Biochemist: The target is a putative ester cyclase from Kribbella.

Target sequence: MDHETAEDFYRRYMERCNAHRFDELDEFVHQDVRINDEPAGLDQYAAGLRAMVAPFVDYRWQVLELLVDGDRLAARFNDTGVLRDGRKLETQEFAVYHLDDGKIAEVRGVWVKADTSVLNQLDDA

Starting binder: SAFPFFDGFIGLLARIAVYEIRVFVEENDDEDDDDEIVEEVLEQLKFAISEKLIRQLKRLRDQLRELGEERAARLTQKLIEKAEERLRQ

Predicted structure:
Amino acid sequence: MDHETAEDFYRRYMERCNAHRFDELDEFVHQDVRINDEPAGLDQYAAGLRAMVAPFVDYRWQVLELLVDGDRLAARFNDTGVLRDGRKLETQEFAVYHLDDGKIAEVRGVWVKADTSVLNQLDDA
Amino acid sequence: SAFPFFDGFIGLLARIAVYEIRVFVEENDDEDDDDEIVEEVLEQLKFAISEKLIRQLKRLRDQLRELGEERAARLTQKLIEKAEERLRQ
């Protein structure tokens, strides 16, 4: 997949995610997708995204960087979640993808520790 | 558990849940509404209920007790009990 095609694929995928249309990811994500080195599948992939956004009245991924190398993509984003009281939580997220046959077949993701002390002011354990 | 691949996110979910409980307690003096916030928070967590989530909620409940936030700790305990019930189903 050339660089321009991969960028277009990822832009459309992120638009779908930011619309929270998680039942419509089959265009972008392989049925047998692996997540963080474990077998998962598209349904579990979608369930993970639903769990991620569920506590928020709004949740957005903003792509800050996208790197493409053949069938591999690496993205860094700023995630913004809006709580019921209007407060915003921001965190950074990294994801590395392997595409197979034009779809996400593998993703490894982490998110950089968000500063949650503003959120509850409780110590981490 | 259906959600092991987002371990770091489980901790965030627990902190958000306790945050919403603390805000509710601060803004609402009427304890008659306490069950409503617990059910709403439980619904928001339904896709992530797991032993790890429950452990995180218990740690935050204990911190609330140490801070003297007794009503928030009691509501967090109710959330824990309901999450445990759902996990057994």

Structural biologist: Every structure and binding outcome here is a computational estimate, and none has been measured.

Biochemist: What happens when the binder takes Q to I at position 44 and F to D at position 47?

Structural biologist: The mutant is predicted to improve binding and becomes the baseline. The binder's I44 keeps the glutamine's contact with target P55 and adds A54, a nonpolar patch that plausibly suits isoleucine. D47, in a loop, stays against target A51 but gives up the phenylalanine's packing on R50. Neither edit can be credited separately.

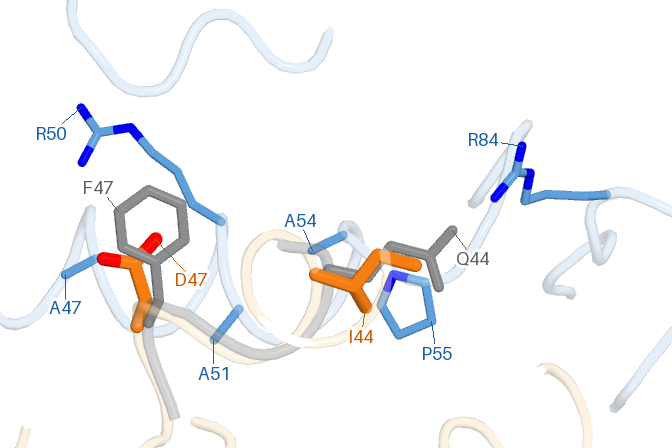
Q to I at position 44 and F to D at position 47 near target R50, A51, A54 and P55, with old side chains gray, new ones orange and target residues blue. Only one of the repeated predictions is pictured each time, with dashes for its possible hydrogen bonds; the discussion ignores those that don't recur across predictions.

Biochemist: What about A to N at position 2, P to F at position 4 and G to Q at position 8?

Structural biologist: The calculation sees no real difference, so the baseline stays. Q8, in the binder's first helix, gains a hydrogen bond to the backbone of target W111, but the binder's F6 stops packing on that tryptophan. N2 finds no steady partner, and F4 only grazes target G48.

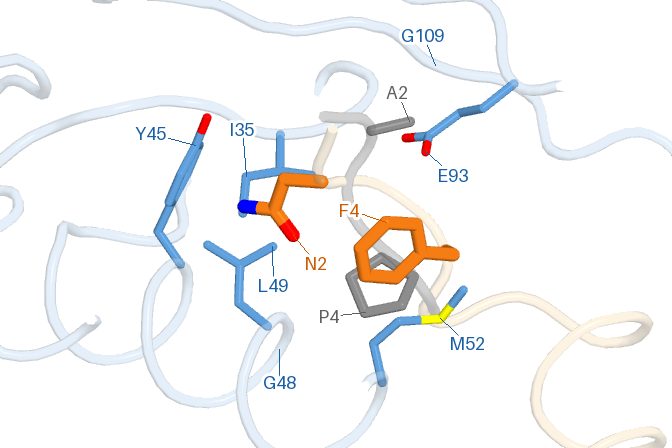
A to N at position 2 and P to F at position 4, with target Y45, G48 and L49.

Biochemist: And P to G at position 4, R to I at position 15 and Q to Y at position 56?

Structural biologist: Predicted binding is essentially unchanged, and the edits are dropped. In the first helix, I15 trades the arginine's salt bridge with target D124 for packing on L119, so that bridge looks dispensable. Binder positions 4 and 56 make little contact before or after.

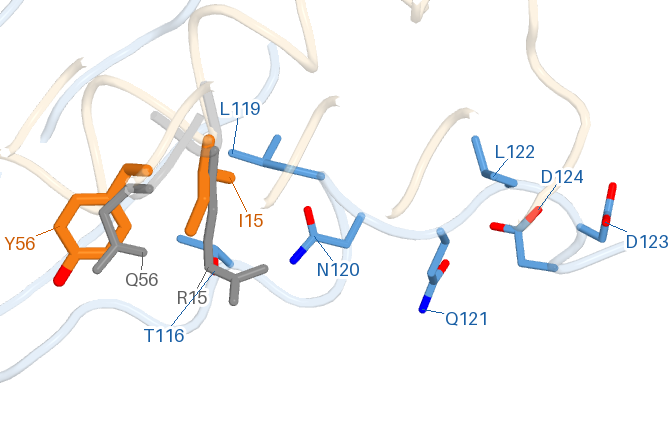
R to I at position 15 and Q to Y at position 56, with target L119, Q121 and D124.

Biochemist: How about F to V at position 5 and L to A at position 60?

Structural biologist: This one ties with the baseline in silico and is not kept. Shortening the side chains removes F5's packing on target G48 and A51, and L60's on target L122. Neither contact appears essential.

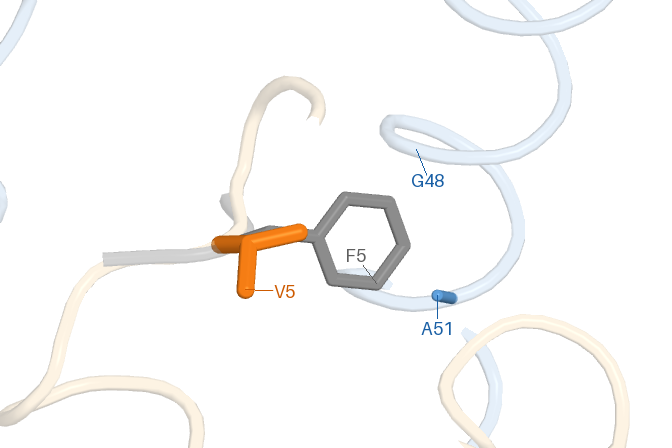
F to V at position 5, beside target G48 and A51.

Biochemist: Take R to S at position 15 with A to Y at position 48.

Structural biologist: The calculation strongly disfavors that pair, and it is discarded. The binder's R15 reaches target Q121 and D124 in the baseline, while its A48 sits in a loop just touching target A51. The mutant has no reliable predicted placement, so contacts cannot tell us which edit does the harm.

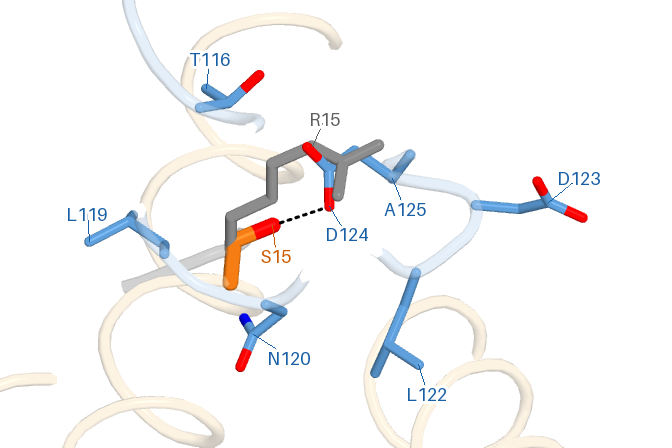
R to S at position 15, with target T116, L119 and D124.

Biochemist: What comes of P to F at position 4, F to K at position 9 and E to D at position 70?

Structural biologist: It outperforms the baseline in silico and replaces it. K9, in the first helix, keeps the phenylalanine's packing on target M52 and W111 and adds a salt bridge with E93. Lysine may fit because it offers a hydrocarbon stem with a charged tip. The binder's F4 now rests on target A51, and D70 has no steady contact. The credit belongs to the set.

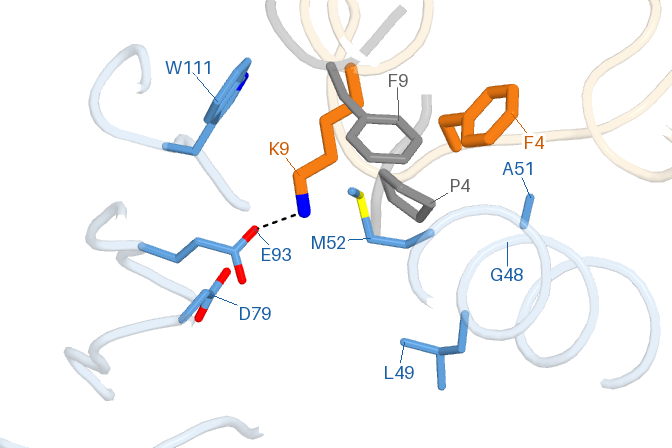
P to F at position 4 and F to K at position 9, with target A51, M52, E93 and W111.

Biochemist: Suppose we have F to E at position 3, K to R at position 9 and L to K at position 12.

Structural biologist: That is predicted to impair binding, so the baseline holds. The binder's E3 loses contact with target Q44, and R9 packs as lysine does but lacks the bridge to E93. K12 stays on target W111 and hydrogen-bonds to Y59 and T91, which may not repay the cost of putting a charge in leucine's place.

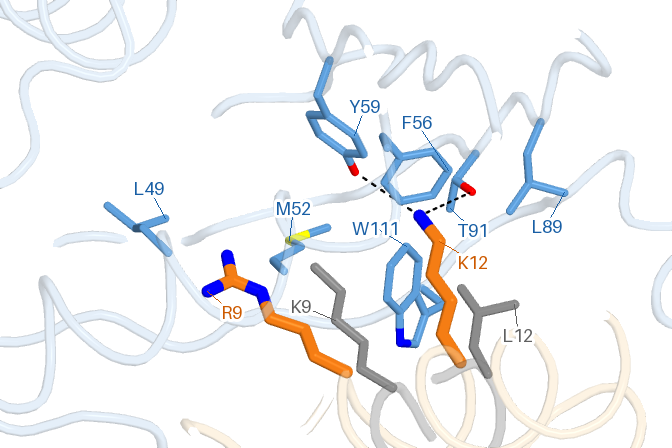
K to R at position 9 and L to K at position 12, with target M52, Y59, T91 and W111.

Biochemist: And Y to L at position 19 with R to P at position 22?

Structural biologist: It underperforms badly in silico, with no trustworthy bound arrangement, and is set aside. The baseline's Y19 lies against target L83, D85, R87, L119 and L122 and hydrogen-bonds to D85 and R87. Leucine cannot make those side-chain bonds. Proline replaces an arginine resting on target L122 and may also distort the first helix.

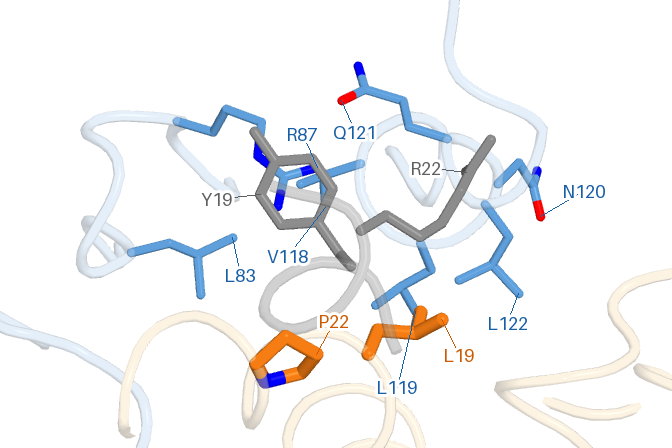
Y to L at position 19 and R to P at position 22, with target L83, R87, L119 and L122.

Biochemist: What about R to S at position 15 with V to W at position 23?

Structural biologist: The pair is disfavored by the calculation and goes no further. The binder's R15 packs on and hydrogen-bonds to target T116, whereas serine merely brushes L119. W23 gains packing on target D85. Both mutants with S15 fall behind, hinting that serine is too short, though each carries another edit.

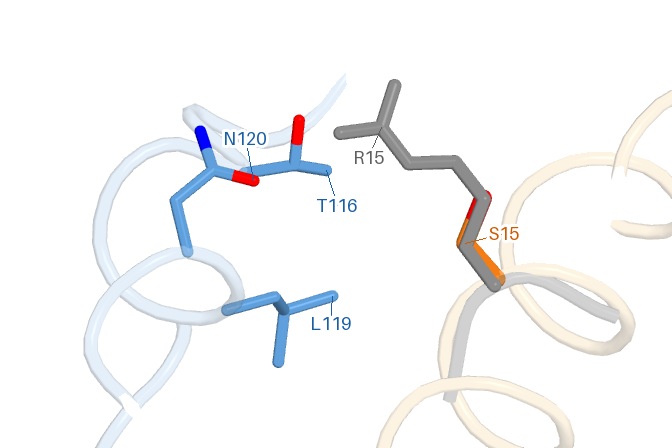
R to S at position 15, near target T116, L119 and N120.

Biochemist: How does F to L at position 6 fare with A to L at position 48?

Structural biologist: It is predicted to impair binding severely and is not adopted. The binder's L6 leaves the phenylalanine's site on target E93 and G109 and only skims G48, A51 and M52. L48 presses on target A51 while its neighbor D47 loses that contact, so the extra bulk may disturb this binder loop.

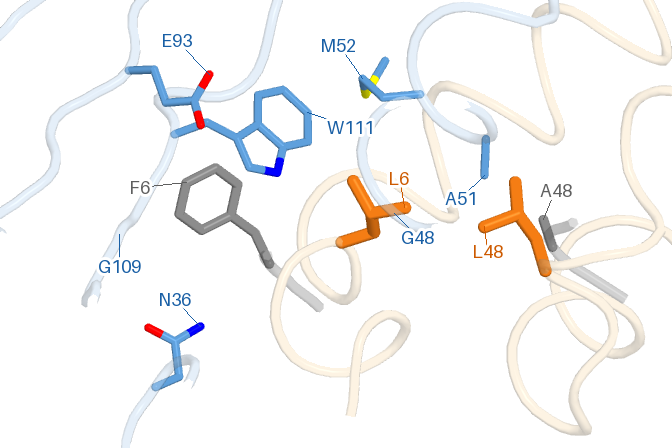
F to L at position 6 and A to L at position 48, with target A51, E93 and G109.

Biochemist: Consider F to P at position 3, F to D at position 6 and R to K at position 15.

Structural biologist: The calculation rates it level with the baseline, which stays. The binder's P3 lies on target Y45, G48 and L49 rather than Q44, K15 loosens the hold on T116, and D6 has no steady partner. Losing F6 is tolerable here, which shifts suspicion for the previous result toward position 48.

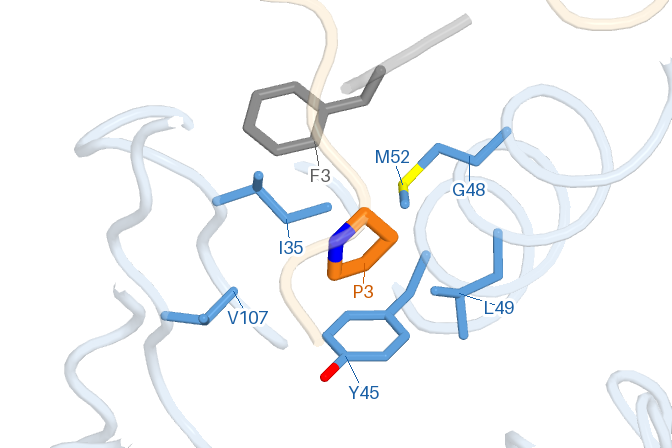
F to P at position 3, with the old binder overlaid on the new pose, near target Y45, G48 and L49.

Biochemist: And S to D at position 1, A to N at position 2 and F to P at position 3?

Structural biologist: This mutant is strongly favored by the calculation and becomes the baseline. The binder's N-terminal loop gains a broad footing. N2, where alanine has no steady contact, packs on target Q44 and hydrogen-bonds to its backbone. P3 moves onto target I35, E38 and A40, with a backbone hydrogen bond to N36. F4 gains target Y45, L49 and M52, while D1 only grazes Q44. Proline may stiffen the loop usefully, but N2 and P3 each appear in an earlier tie, so context seems to matter.

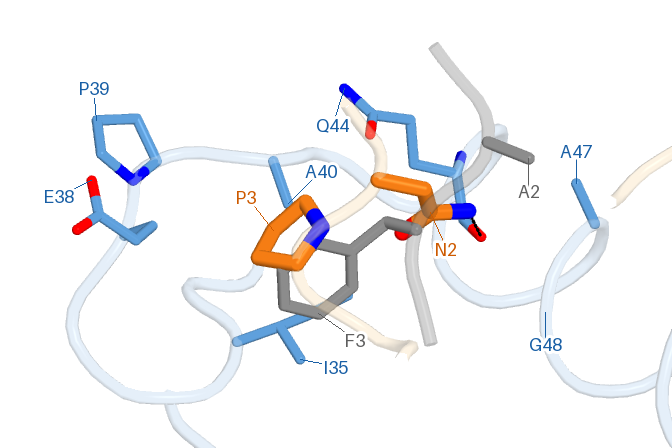
A to N at position 2 and F to P at position 3, with the old binder overlaid on the new pose, near target I35, E38, A40 and Q44.

Biochemist: What of F to Y at position 6, E to M at position 26 and A to I at position 48?

Structural biologist: Predicted binding is greatly impaired, and the baseline stands. The binder's Y6 keeps target V110 and exchanges N36 and G109 for W111, including a hydrogen bond to its backbone. Position 26 makes no steady contact either way. I48 hardly meets target A51, but neighboring D47 loses its baseline salt bridge with target R50. Again, a larger residue at 48 accompanies a steep drop.

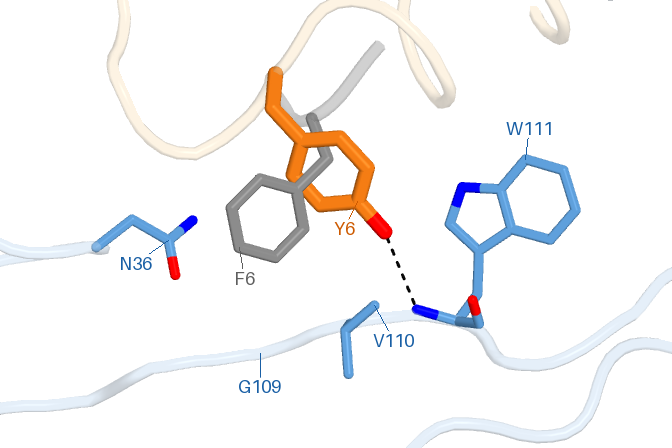
F to Y at position 6, with target N36, G109, V110 and W111.

Biochemist: How about G to Q at position 8, R to K at position 15 and V to Q at position 41?

Structural biologist: The calculation favors it, and all three edits carry forward. The binder's Q8 packs on target W111, which glycine scarcely reaches, and glutamine generally suits a helix better. K15 gives up firm contact with target T116, and Q41 lightly touches R84. K9 loses its bridge to target E93, so that bridge is apparently optional. The contacts only partly explain the gain.

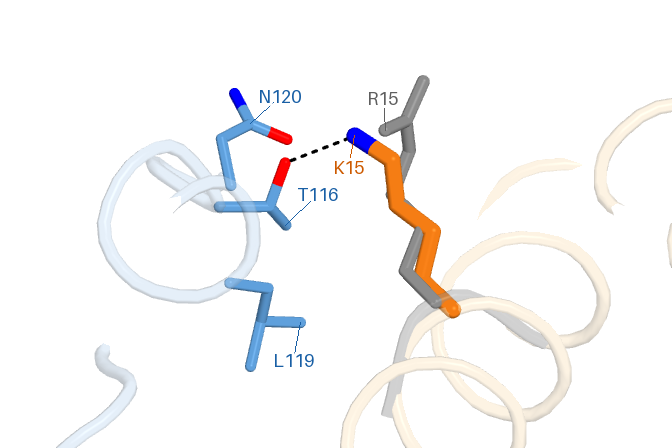
R to K at position 15, near target T116, L119 and N120.

Biochemist: Take P to Y at position 3, L to Y at position 13 and E to V at position 69.

Structural biologist: It underperforms by a wide margin in silico and is dropped. The binder shifts, and Y3 abandons proline's site on target I35, N36, E38 and A40. N2 loses target Q44, and F4 loses Y45. Y13 keeps target M52 and P55, adding F56 and a hydrogen bond to the M52 backbone, while position 69 has no steady contact. Either tyrosine could be dislodging the N-terminal loop.

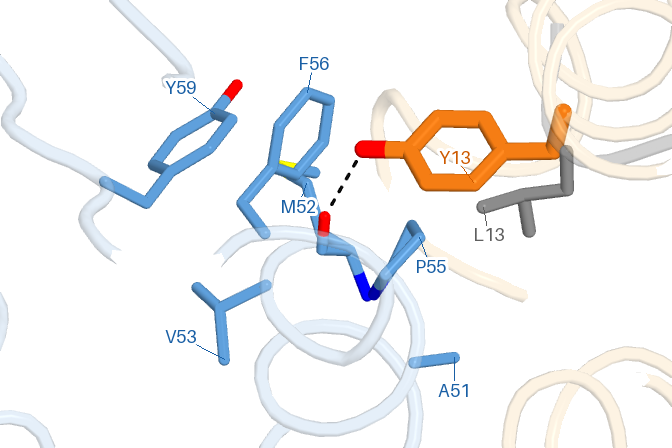
L to Y at position 13, with target M52, P55 and F56.

Biochemist: And L to I at position 12, Y to H at position 19 and V to A at position 23?

Structural biologist: These are predicted to impair binding, so none is kept. The binder's H19 retains a hydrogen bond to target R87 and packing on L119, but loses the bond to D85 and packing on L83 and R87. The smaller ring probably cannot span the site. I12 keeps target W111 and adds T116, and position 23 has no steady partner.

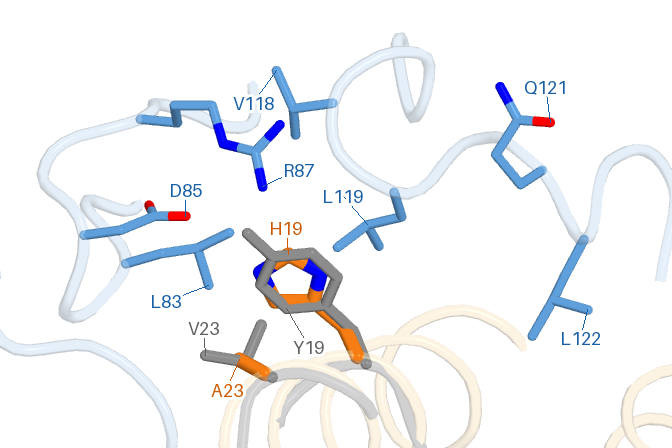
Y to H at position 19 and V to A at position 23, with target L83, D85, R87 and L119.

Biochemist: What happens with Q to R at position 8, Y to M at position 19 and R to D at position 22?

Structural biologist: The calculation heavily disfavors the mutant, leaving the baseline in place. The binder's M19 keeps only target L119, with neither of tyrosine's hydrogen bonds. D22 loses target L122, and E20 loses its salt bridge with target R84. R8 adds packing on target K113 and a bond to the W111 backbone, apparently too little to compensate.

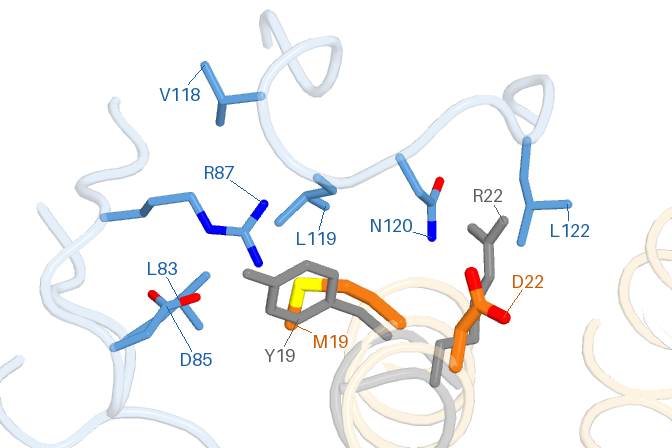
Y to M at position 19 and R to D at position 22, with target D85, R87, L119 and L122.

Biochemist: What about D to L at position 47 and A to G at position 48?

Structural biologist: The pair underperforms in silico and is left behind. The binder's L47 packs on target R50 and A51 but cannot replace aspartate's salt bridge with R50, suggesting that charge pairing serves better there. G48 grazes target A51 as alanine does, though it may loosen the loop.

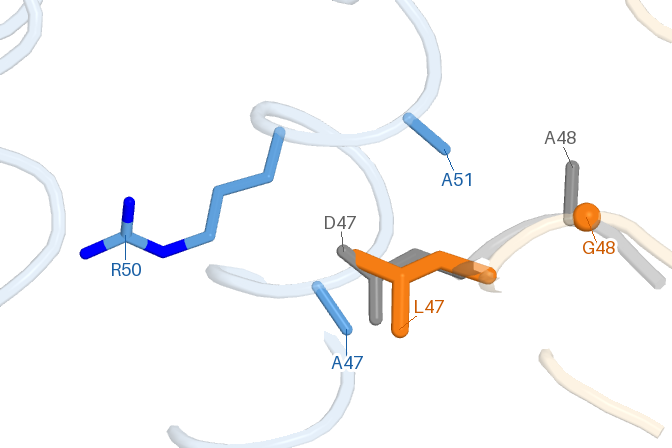
D to L at position 47 and A to G at position 48, with target A47, R50 and A51.

Biochemist: And Q to W at position 8, K to N at position 9 and I to L at position 44?

Structural biologist: Predicted binding hardly moves, so the baseline remains. The binder's W8 trades target W111 for T91 and A114. N9 keeps target M52 but loses W111, and L44 keeps A54 but loses P55. The tryptophan's new packing may offset those losses.

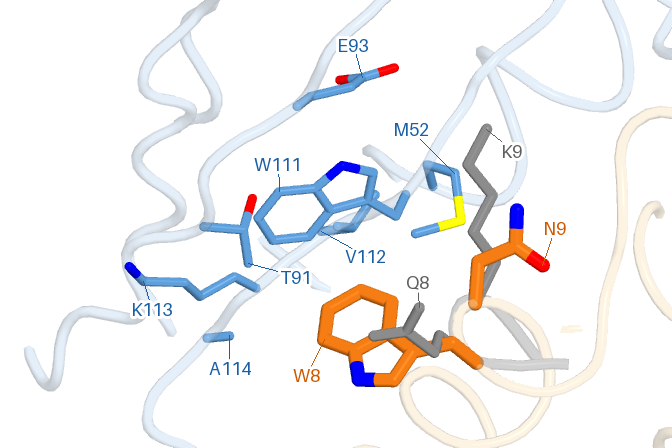
Q to W at position 8 and K to N at position 9, with target M52, T91, W111 and A114.

Biochemist: Which design comes out best overall?

Structural biologist: The baseline that gains Q8, K15 and Q41, and also carries D1, N2, P3, F4, K9, I44, D47 and D70. It far outperforms the starting binder in silico, with a confidently predicted interface.

Final binder: DNPFFFDQKIGLLAKIAVYEIRVFVEENDDEDDDDEIVEEQLEILKDAISEKLIRQLKRLRDQLRELGEDRAARLTQKLIEKAEERLRQ

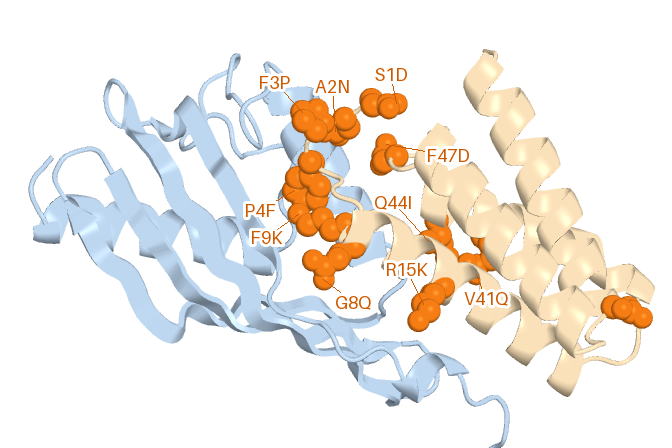
The final complex, with the target pale blue, the binder pale orange and side chains that differ from the start as orange spheres.

Biochemist: So what does this target want from a binder?

Structural biologist: Since edits come in groups, preferences at single positions are inferences. The predictions favor a well-seated N-terminal loop, with asparagine at 2 bonding to target Q44, proline at 3 against I35 and E38, and phenylalanine at 4 on Y45, L49 and M52.

Along the first helix, they favor binder Q8, K9 and L12 around target W111, though 8 and 9 tolerate some change, and nonpolar L13 and I16 over target M52, P55 and F56. Tyrosine at 19 stands out, its ring packing on target L83 and L119 while it hydrogen-bonds to D85 and R87. Binder R22 rests on target L122, and the branched, nonpolar I44 covers A54 and P55. Acidic side chains meet the target's arginines, with E20 and E40 at R84 and D47 at R50.

The predictions argue against replacing the binder's Y19 or, once it is seated, P3, and against serine at 15 or a charge at 12. They also favor keeping alanine at 48, where every bulkier residue comes with a large predicted loss.